A helical protein surface that mixes charged and nonpolar side chains poses a double problem: a binder must cover the hydrocarbon while compensating any charges it shields from water. One such site, where lysine and glutamate lie among leucines and small or polar residues, occurs on a GreA-like transcription elongation factor from Bacteroidota, which served as the target for a nanobody (VHH).

Target sequence: MSRGFVKEEDQEEPVLVPPRAAIPEGVTNYVTPNGLAELKQELKDLEYERAHVEAENDTEKRRAQSLIDGKINLLSERLQTARLLDSKDQPKDEIRFGARVKLTNETSGQLQEFQIVGVDEADIKKKKIAFVAPIAKAVTGRKVGEEIDFKLGNEIRKLKVLGITY

Starting nanobody: EVQLLESGGGLVQPGGSLRLSCAASGFYFFVYEMSWVRQAPGKGPEWVSGIDDEGDSTYYADSVKGRFTISRDNSKNTLYLQMNSLRAEDTAVYYCARSLNPRGLDGVDYRGQGTLVTVSS

Modelled complex:
């Protein structure tokens, strides 16, 4: 009666699933229309990947499927909590979720531009900043022409709102 | 495993009505566009109707427009087709289909076993 041995000890090791971008406790998971569409597409892509797993052995297949299932579970929870905020419903004269914001640093004259989006849509390369990020919180509610003192480490930047688009 | 199970077919007189249902499982129904496809005896498949993932946009073949209504209930993972003013030419096996495109056959990637609708005196 020697059924106590597991052939592939790695089979019993938990699969580590990368976490999704964090949402602070008590914060509503706002998404833009584009952000919601991207989340839904990601889920379809994961389901396709799940159905088409190719592996050299049963251990690798189970581990790959478990990783994909973990990603699907996290994404499904994110989708269940998603609350769509369309820019058409926002006040056009102040910075709210979904706004494209243009700022200038009053001292340096440096310009910066970004869109305020959901946590899953945030991407520095695309100039998309999560609404929970410090700079997004600092400018939310401001109108064109208003100045903000934004603390960055030990430095305080004087920023001015130059433009808001939806 | 993707499963689509149609029900509600049967024998009905011309001018009558039927409501088809499709129970979906094995996938996240609420992110997929869906269609109804029918196949009459001895003929090729015909796209009937399509609906987007949220149910906000619906599409119909000209042959059924004004008589058929597609709908969905994402909380129940169920697709519906209300068929009114039925005609003999509506006689077919009706299939629930998952689709990448709610308009036409090109996007269909899964379909069910079908339910038979017979319109006859």

All structures were modeled, and the binding effects estimated from them were not tested experimentally. Residues are numbered sequentially along each chain, without an antibody numbering scheme.

At the start, the nanobody's first binding loop, CDR1, supplied the packing: Tyr28 lay against target Leu43, Glu47, Ile72 and Ser76, Phe30 against target Leu79, Val31 against target Lys40 and Leu43, and Tyr32 against target Lys44 and Glu47. In CDR2, Asp53 and Glu54 formed salt bridges with target Lys40. Each new design was made from, and compared with, the best so far, called the working design.

For p.Ser99Val, predicted binding improved relative to the starting nanobody. Neither serine nor valine at this CDR3 position kept a steady contact with the target, so contacts did not explain the gain. The replacement entered the working design.

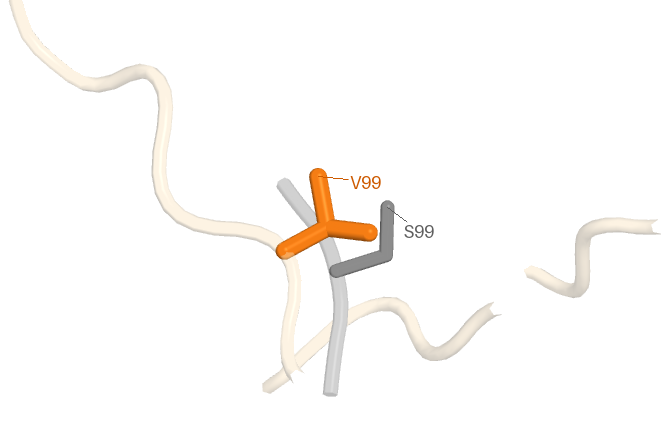
The p.Ser99Val replacement, with the old side chain gray and the new one orange; target residues, blue in close-ups, are too distant to appear here. Here and below, any dashes link polar atoms that lie close in one sampled model; the text goes by what most predictions agree on, which may be fewer bonds.

The prediction for p.Leu100His was no real difference. Leucine in this CDR3 position rested against target Tyr48, and histidine did likewise, suggesting that either could offer the aromatic ring a comparable surface. Leucine was retained.

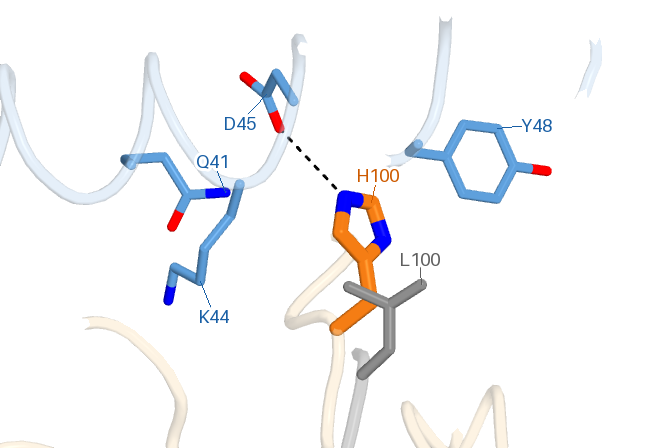
The p.Leu100His replacement beside target Gln41, Lys44, Asp45 and Tyr48.

Under p.Tyr32Phe, the interface was expected to become far weaker. The tyrosine had packed against target Lys44 and Glu47 and hydrogen-bonded to the latter, whereas the variant could not be placed reliably on the target. Since phenylalanine lacks only the hydroxyl, that hydrogen bond was probably important. Tyrosine stayed.

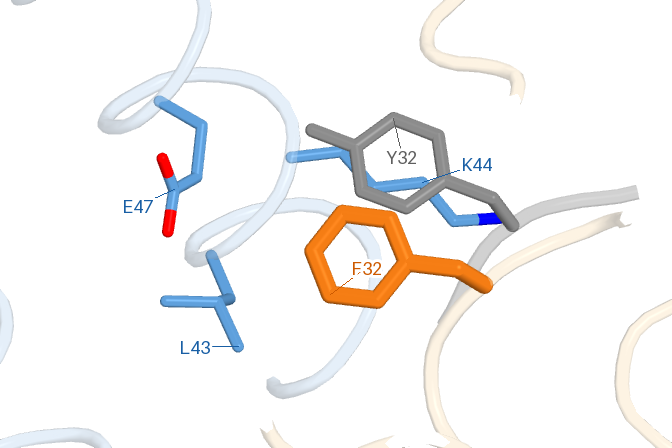
The p.Tyr32Phe replacement with target Leu43, Lys44 and Glu47.

For p.Tyr28Phe/p.Tyr32Phe/p.Glu54Arg/p.Tyr110Asn, computed binding weakened greatly relative to the working design. No dependable complex emerged, and the set was discarded. It again removed the hydroxyl of binder Tyr32, and it put a positive charge where Glu54 had paired with target Lys40. Binder Tyr28 also lost its hydroxyl, while Tyr110 in CDR3 had only grazed target Ala51. The change at position 32 might have sufficed, leaving the others' effects unknown.

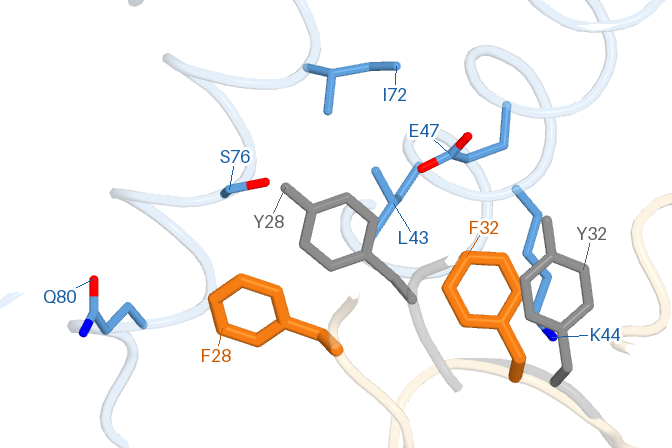
The p.Tyr28Phe/p.Tyr32Phe replacements among target Leu43, Lys44, Glu47, Ile72, Ser76 and Gln80.

The design p.Phe27Asn/p.Phe30Trp/p.Glu54Asp/p.Pro102Lys was predicted to be far worse. It enlarged the ring facing target Leu79 and shortened an acid that reached target Lys40. It also altered two marginal contacts, those of binder Phe27 with target Glu47 and binder Pro102 with target Gln41 and Asp45. Without a trustworthy model of the complex, no single cause could be identified, and all four were dropped.

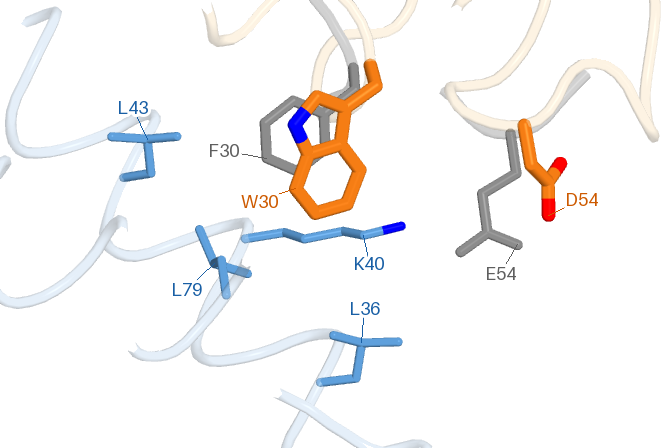
The p.Phe30Trp/p.Glu54Asp replacements near target Leu36, Lys40, Leu43 and Leu79.

With p.Phe27Trp, the modeled interface became weaker. The original CDR1 phenylalanine had only brushed target Glu47, yet the larger ring left the nanobody's placement uncertain. So light a contact did not account for the loss. Tryptophan was rejected.

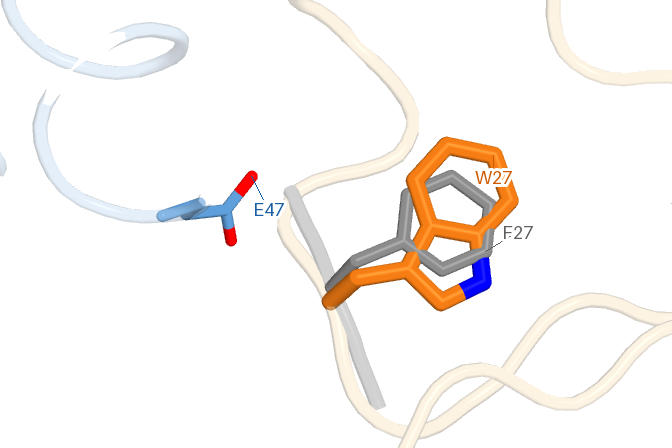
The p.Phe27Trp replacement next to target Glu47.

For p.Tyr32Ile, predicted binding fell far below that of the working design. Isoleucine offered neither a flat ring to lie along target Lys44 nor a hydrogen-bond donor for target Glu47, which plausibly explained the absence of a well-defined complex. It was not kept.

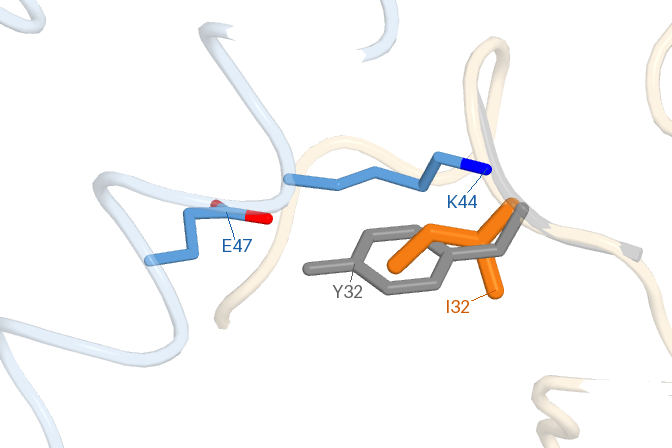
The p.Tyr32Ile variant laid onto the earlier design's pose, with target Lys44 and Glu47.

The computed verdict on p.Phe27Arg was far worse. Although a positive charge near target Glu47 might seem attractive, the phenylalanine's glancing contact gave way to no credible binding arrangement. Proximity to an acid did not guarantee a useful salt bridge, and the working design stood.

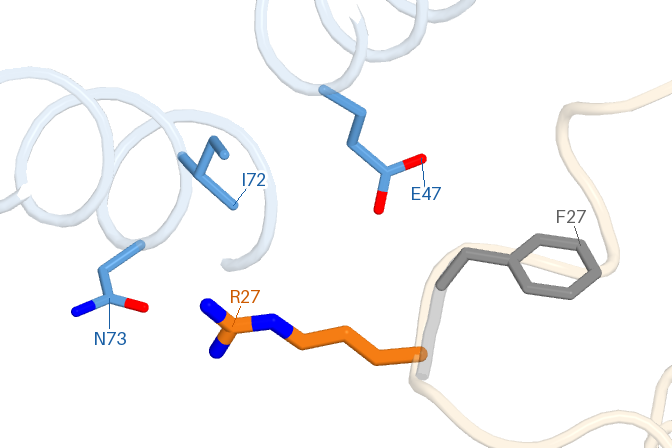
The p.Phe27Arg variant laid onto the earlier design's pose, with target Glu47, Ile72 and Asn73.

Under p.Val31Asp, a much weaker interface was predicted. In the working design, this valine packed against target Lys40 and Lys44; with aspartate, no reliable orientation was found. Lysine carries its charge at the end of a hydrocarbon chain, so this position may have needed nonpolar packing more than a countercharge. Valine remained.

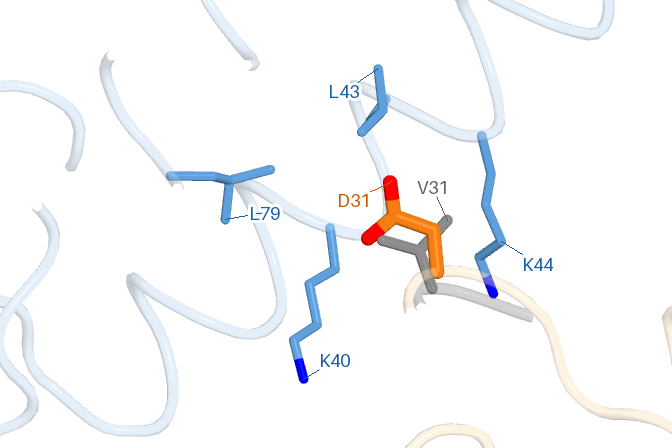
The p.Val31Asp variant laid onto the earlier design's pose, with target Lys40, Leu43, Lys44 and Leu79.

For p.Phe27Leu, estimated binding weakened relative to the working design. Leucine preserved nonpolar character beside target Glu47, but the complex again became uncertain, and the replacement was set aside. Larger, smaller and charged residues had all fared worse here, suggesting that phenylalanine's particular shape supported CDR1.

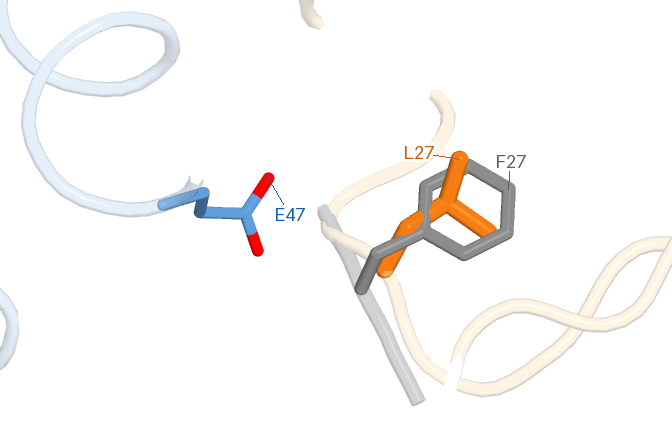
The p.Phe27Leu replacement next to target Glu47.

The prediction for p.Tyr28Leu was better binding. Tyrosine had packed against target Leu43, Glu47, Ile72 and Ser76, with a backbone hydrogen bond to Glu47; leucine instead met target Ser76, Leu79 and Gln80. Elsewhere, binder Arg98 gained a salt bridge with target Glu47, binder Phe30 reached target Lys40, and target Lys44 exchanged its contact with binder Val31 for one with Leu100. The smaller aliphatic side chain may have suited the patch around target Leu79 while freeing Glu47 for an ionic partner. This became the working design.

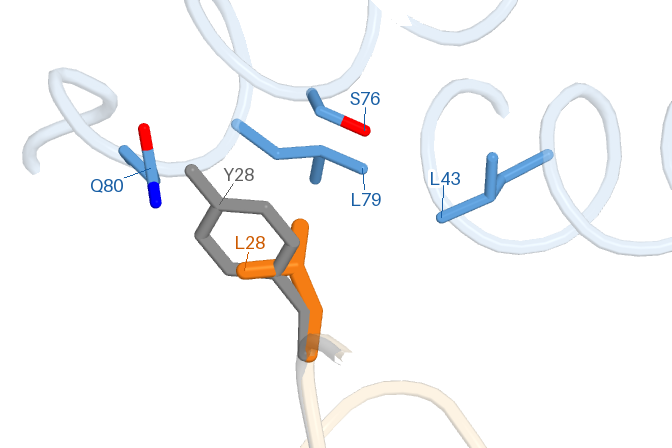
The p.Tyr28Leu replacement, with the old binder laid onto the new pose beside target Leu43, Ser76, Leu79 and Gln80.

Under p.Asp109Glu, the modeled interface became neither stronger nor weaker. Neither acid at this CDR3 position steadily touched the target. Binder Leu100 lost its packing against target Lys44, Glu47 and Tyr48 at no apparent cost, implying that those contacts contributed little. The working design was left as it was.

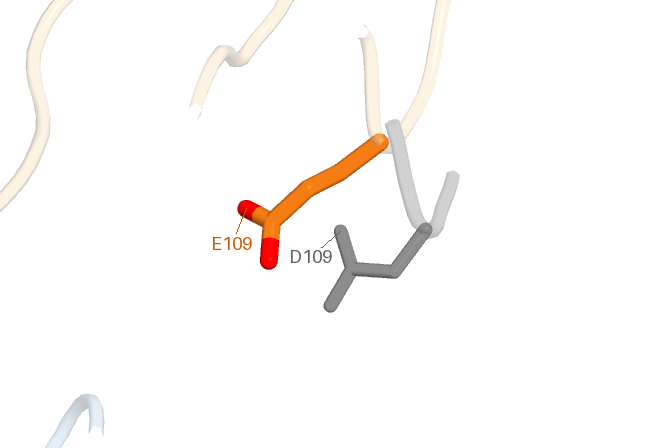
The p.Asp109Glu replacement, with no target residue near enough to draw.

For p.Leu28His/p.Leu100Thr/p.Arg103Lys/p.Val108Ile, predicted binding declined relative to the working design. The nanobody shifted, and His28 left the leucine's patch to pack against target Leu43 and Glu47 and hydrogen-bond to target Glu47 and Ser76. Binder positions 100 and 103 lost their contacts, including those with target Tyr48, while position 108 still had none. Binder Val31 regained target Lys44, but Phe30 lost target Lys40 and Arg98 lost its salt bridge. The new hydrogen bonds apparently did not offset the losses, although no one replacement could be blamed. The set was rejected.

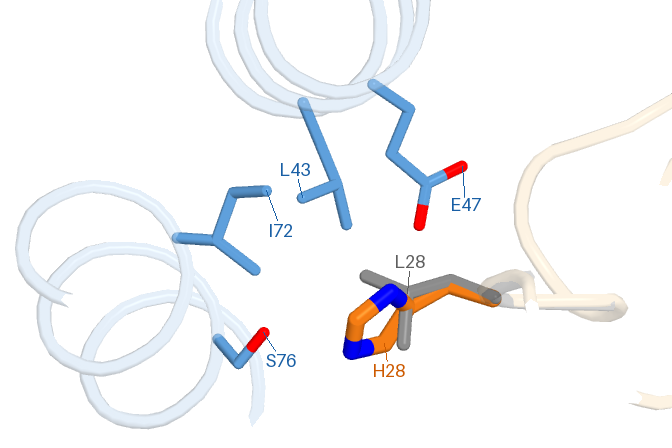
The p.Leu28His replacement, with the old binder laid onto the new pose beside target Leu43, Glu47, Ile72 and Ser76.

The computed call on p.Tyr32Lys was far worse. Tyrosine had lain against target Leu43, Lys44 and Glu47 while hydrogen-bonding to the acid; with lysine, the nanobody found no convincing position. A flexible amine could in principle pair with target Glu47, but it apparently could not stand in for a hydroxyl held on a rigid ring. Tyrosine was kept.

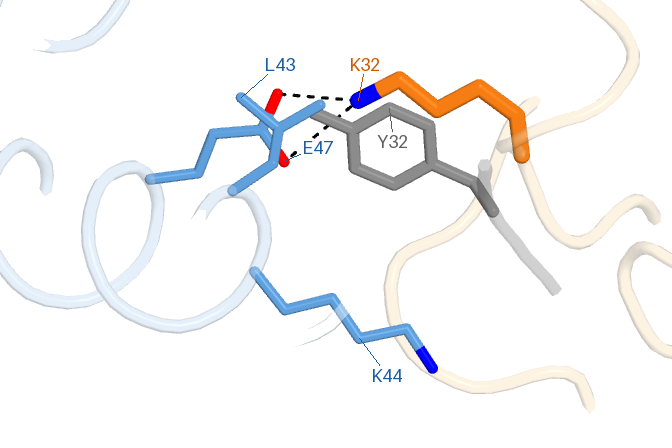
The p.Tyr32Lys replacement with target Leu43, Lys44 and Glu47.

Under p.Asp56Gly/p.Leu100Thr/p.Val108Ile/p.Asp109Glu, the interface was predicted to become stronger. Threonine gave up the leucine's packing against target Lys44, Glu47 and Tyr48, and the other positions, 56 in CDR2 and 108 and 109 in CDR3, made no lasting target contact before or after. Contacts therefore left the gain unexplained, though altered loop conformations could have contributed. All four replacements were carried forward.

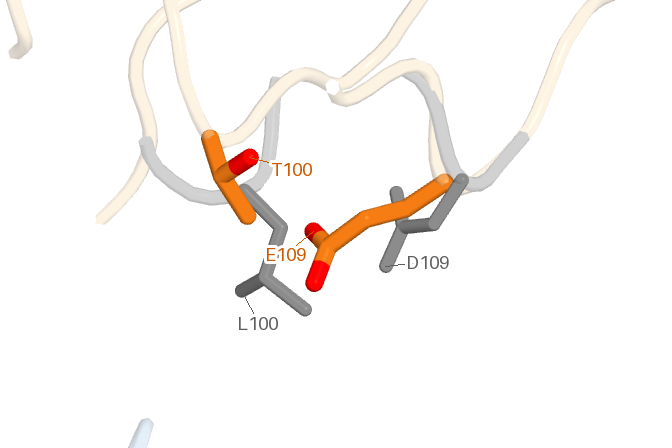
The p.Leu100Thr/p.Asp109Glu replacements, with the old binder laid onto the new pose and no target residue near enough to draw.

The best design overall thus carried p.Tyr28Leu/p.Asp56Gly/p.Ser99Val/p.Leu100Thr/p.Val108Ile/p.Asp109Glu. It was predicted to bind far better than the starting nanobody, although confidence in its modeled interface was only moderate.

Final nanobody: EVQLLESGGGLVQPGGSLRLSCAASGFLFFVYEMSWVRQAPGKGPEWVSGIDDEGGSTYYADSVKGRFTISRDNSKNTLYLQMNSLRAEDTAVYYCARVTNPRGLDGIEYRGQGTLVTVSS

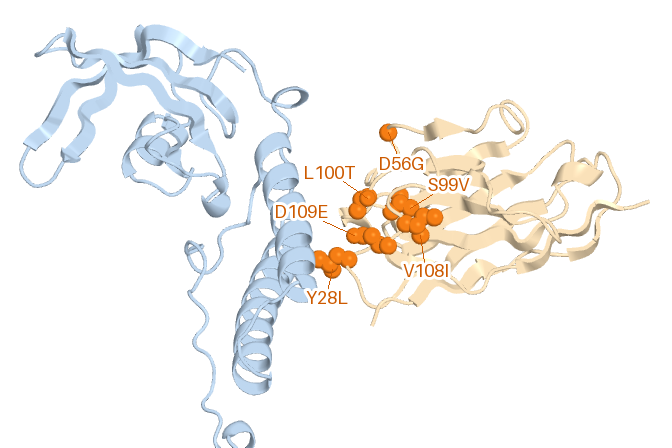
The whole final complex, with the target pale blue, the binder pale orange and the side chains that differ from the start as orange spheres.

For this target, the predictions favored nonpolar packing from CDR1 together with well-placed partners for two charges. Binder Leu28 and Phe30 covered target Leu79, and the small, nonpolar Val31 lay against target Lys40, Leu43 and Lys44. Target Lys40 paired with the acids at binder positions 53 and 54, while target Glu47 took a salt bridge from binder Arg98 and a hydrogen bond from binder Tyr32. The models argued against removing that tyrosine's hydroxyl, putting an acid at position 31, or replacing binder Phe27 despite its slight contact. Packing from binder position 100 appeared dispensable, and at position 28 they preferred leucine to the bulkier, more polar tyrosine.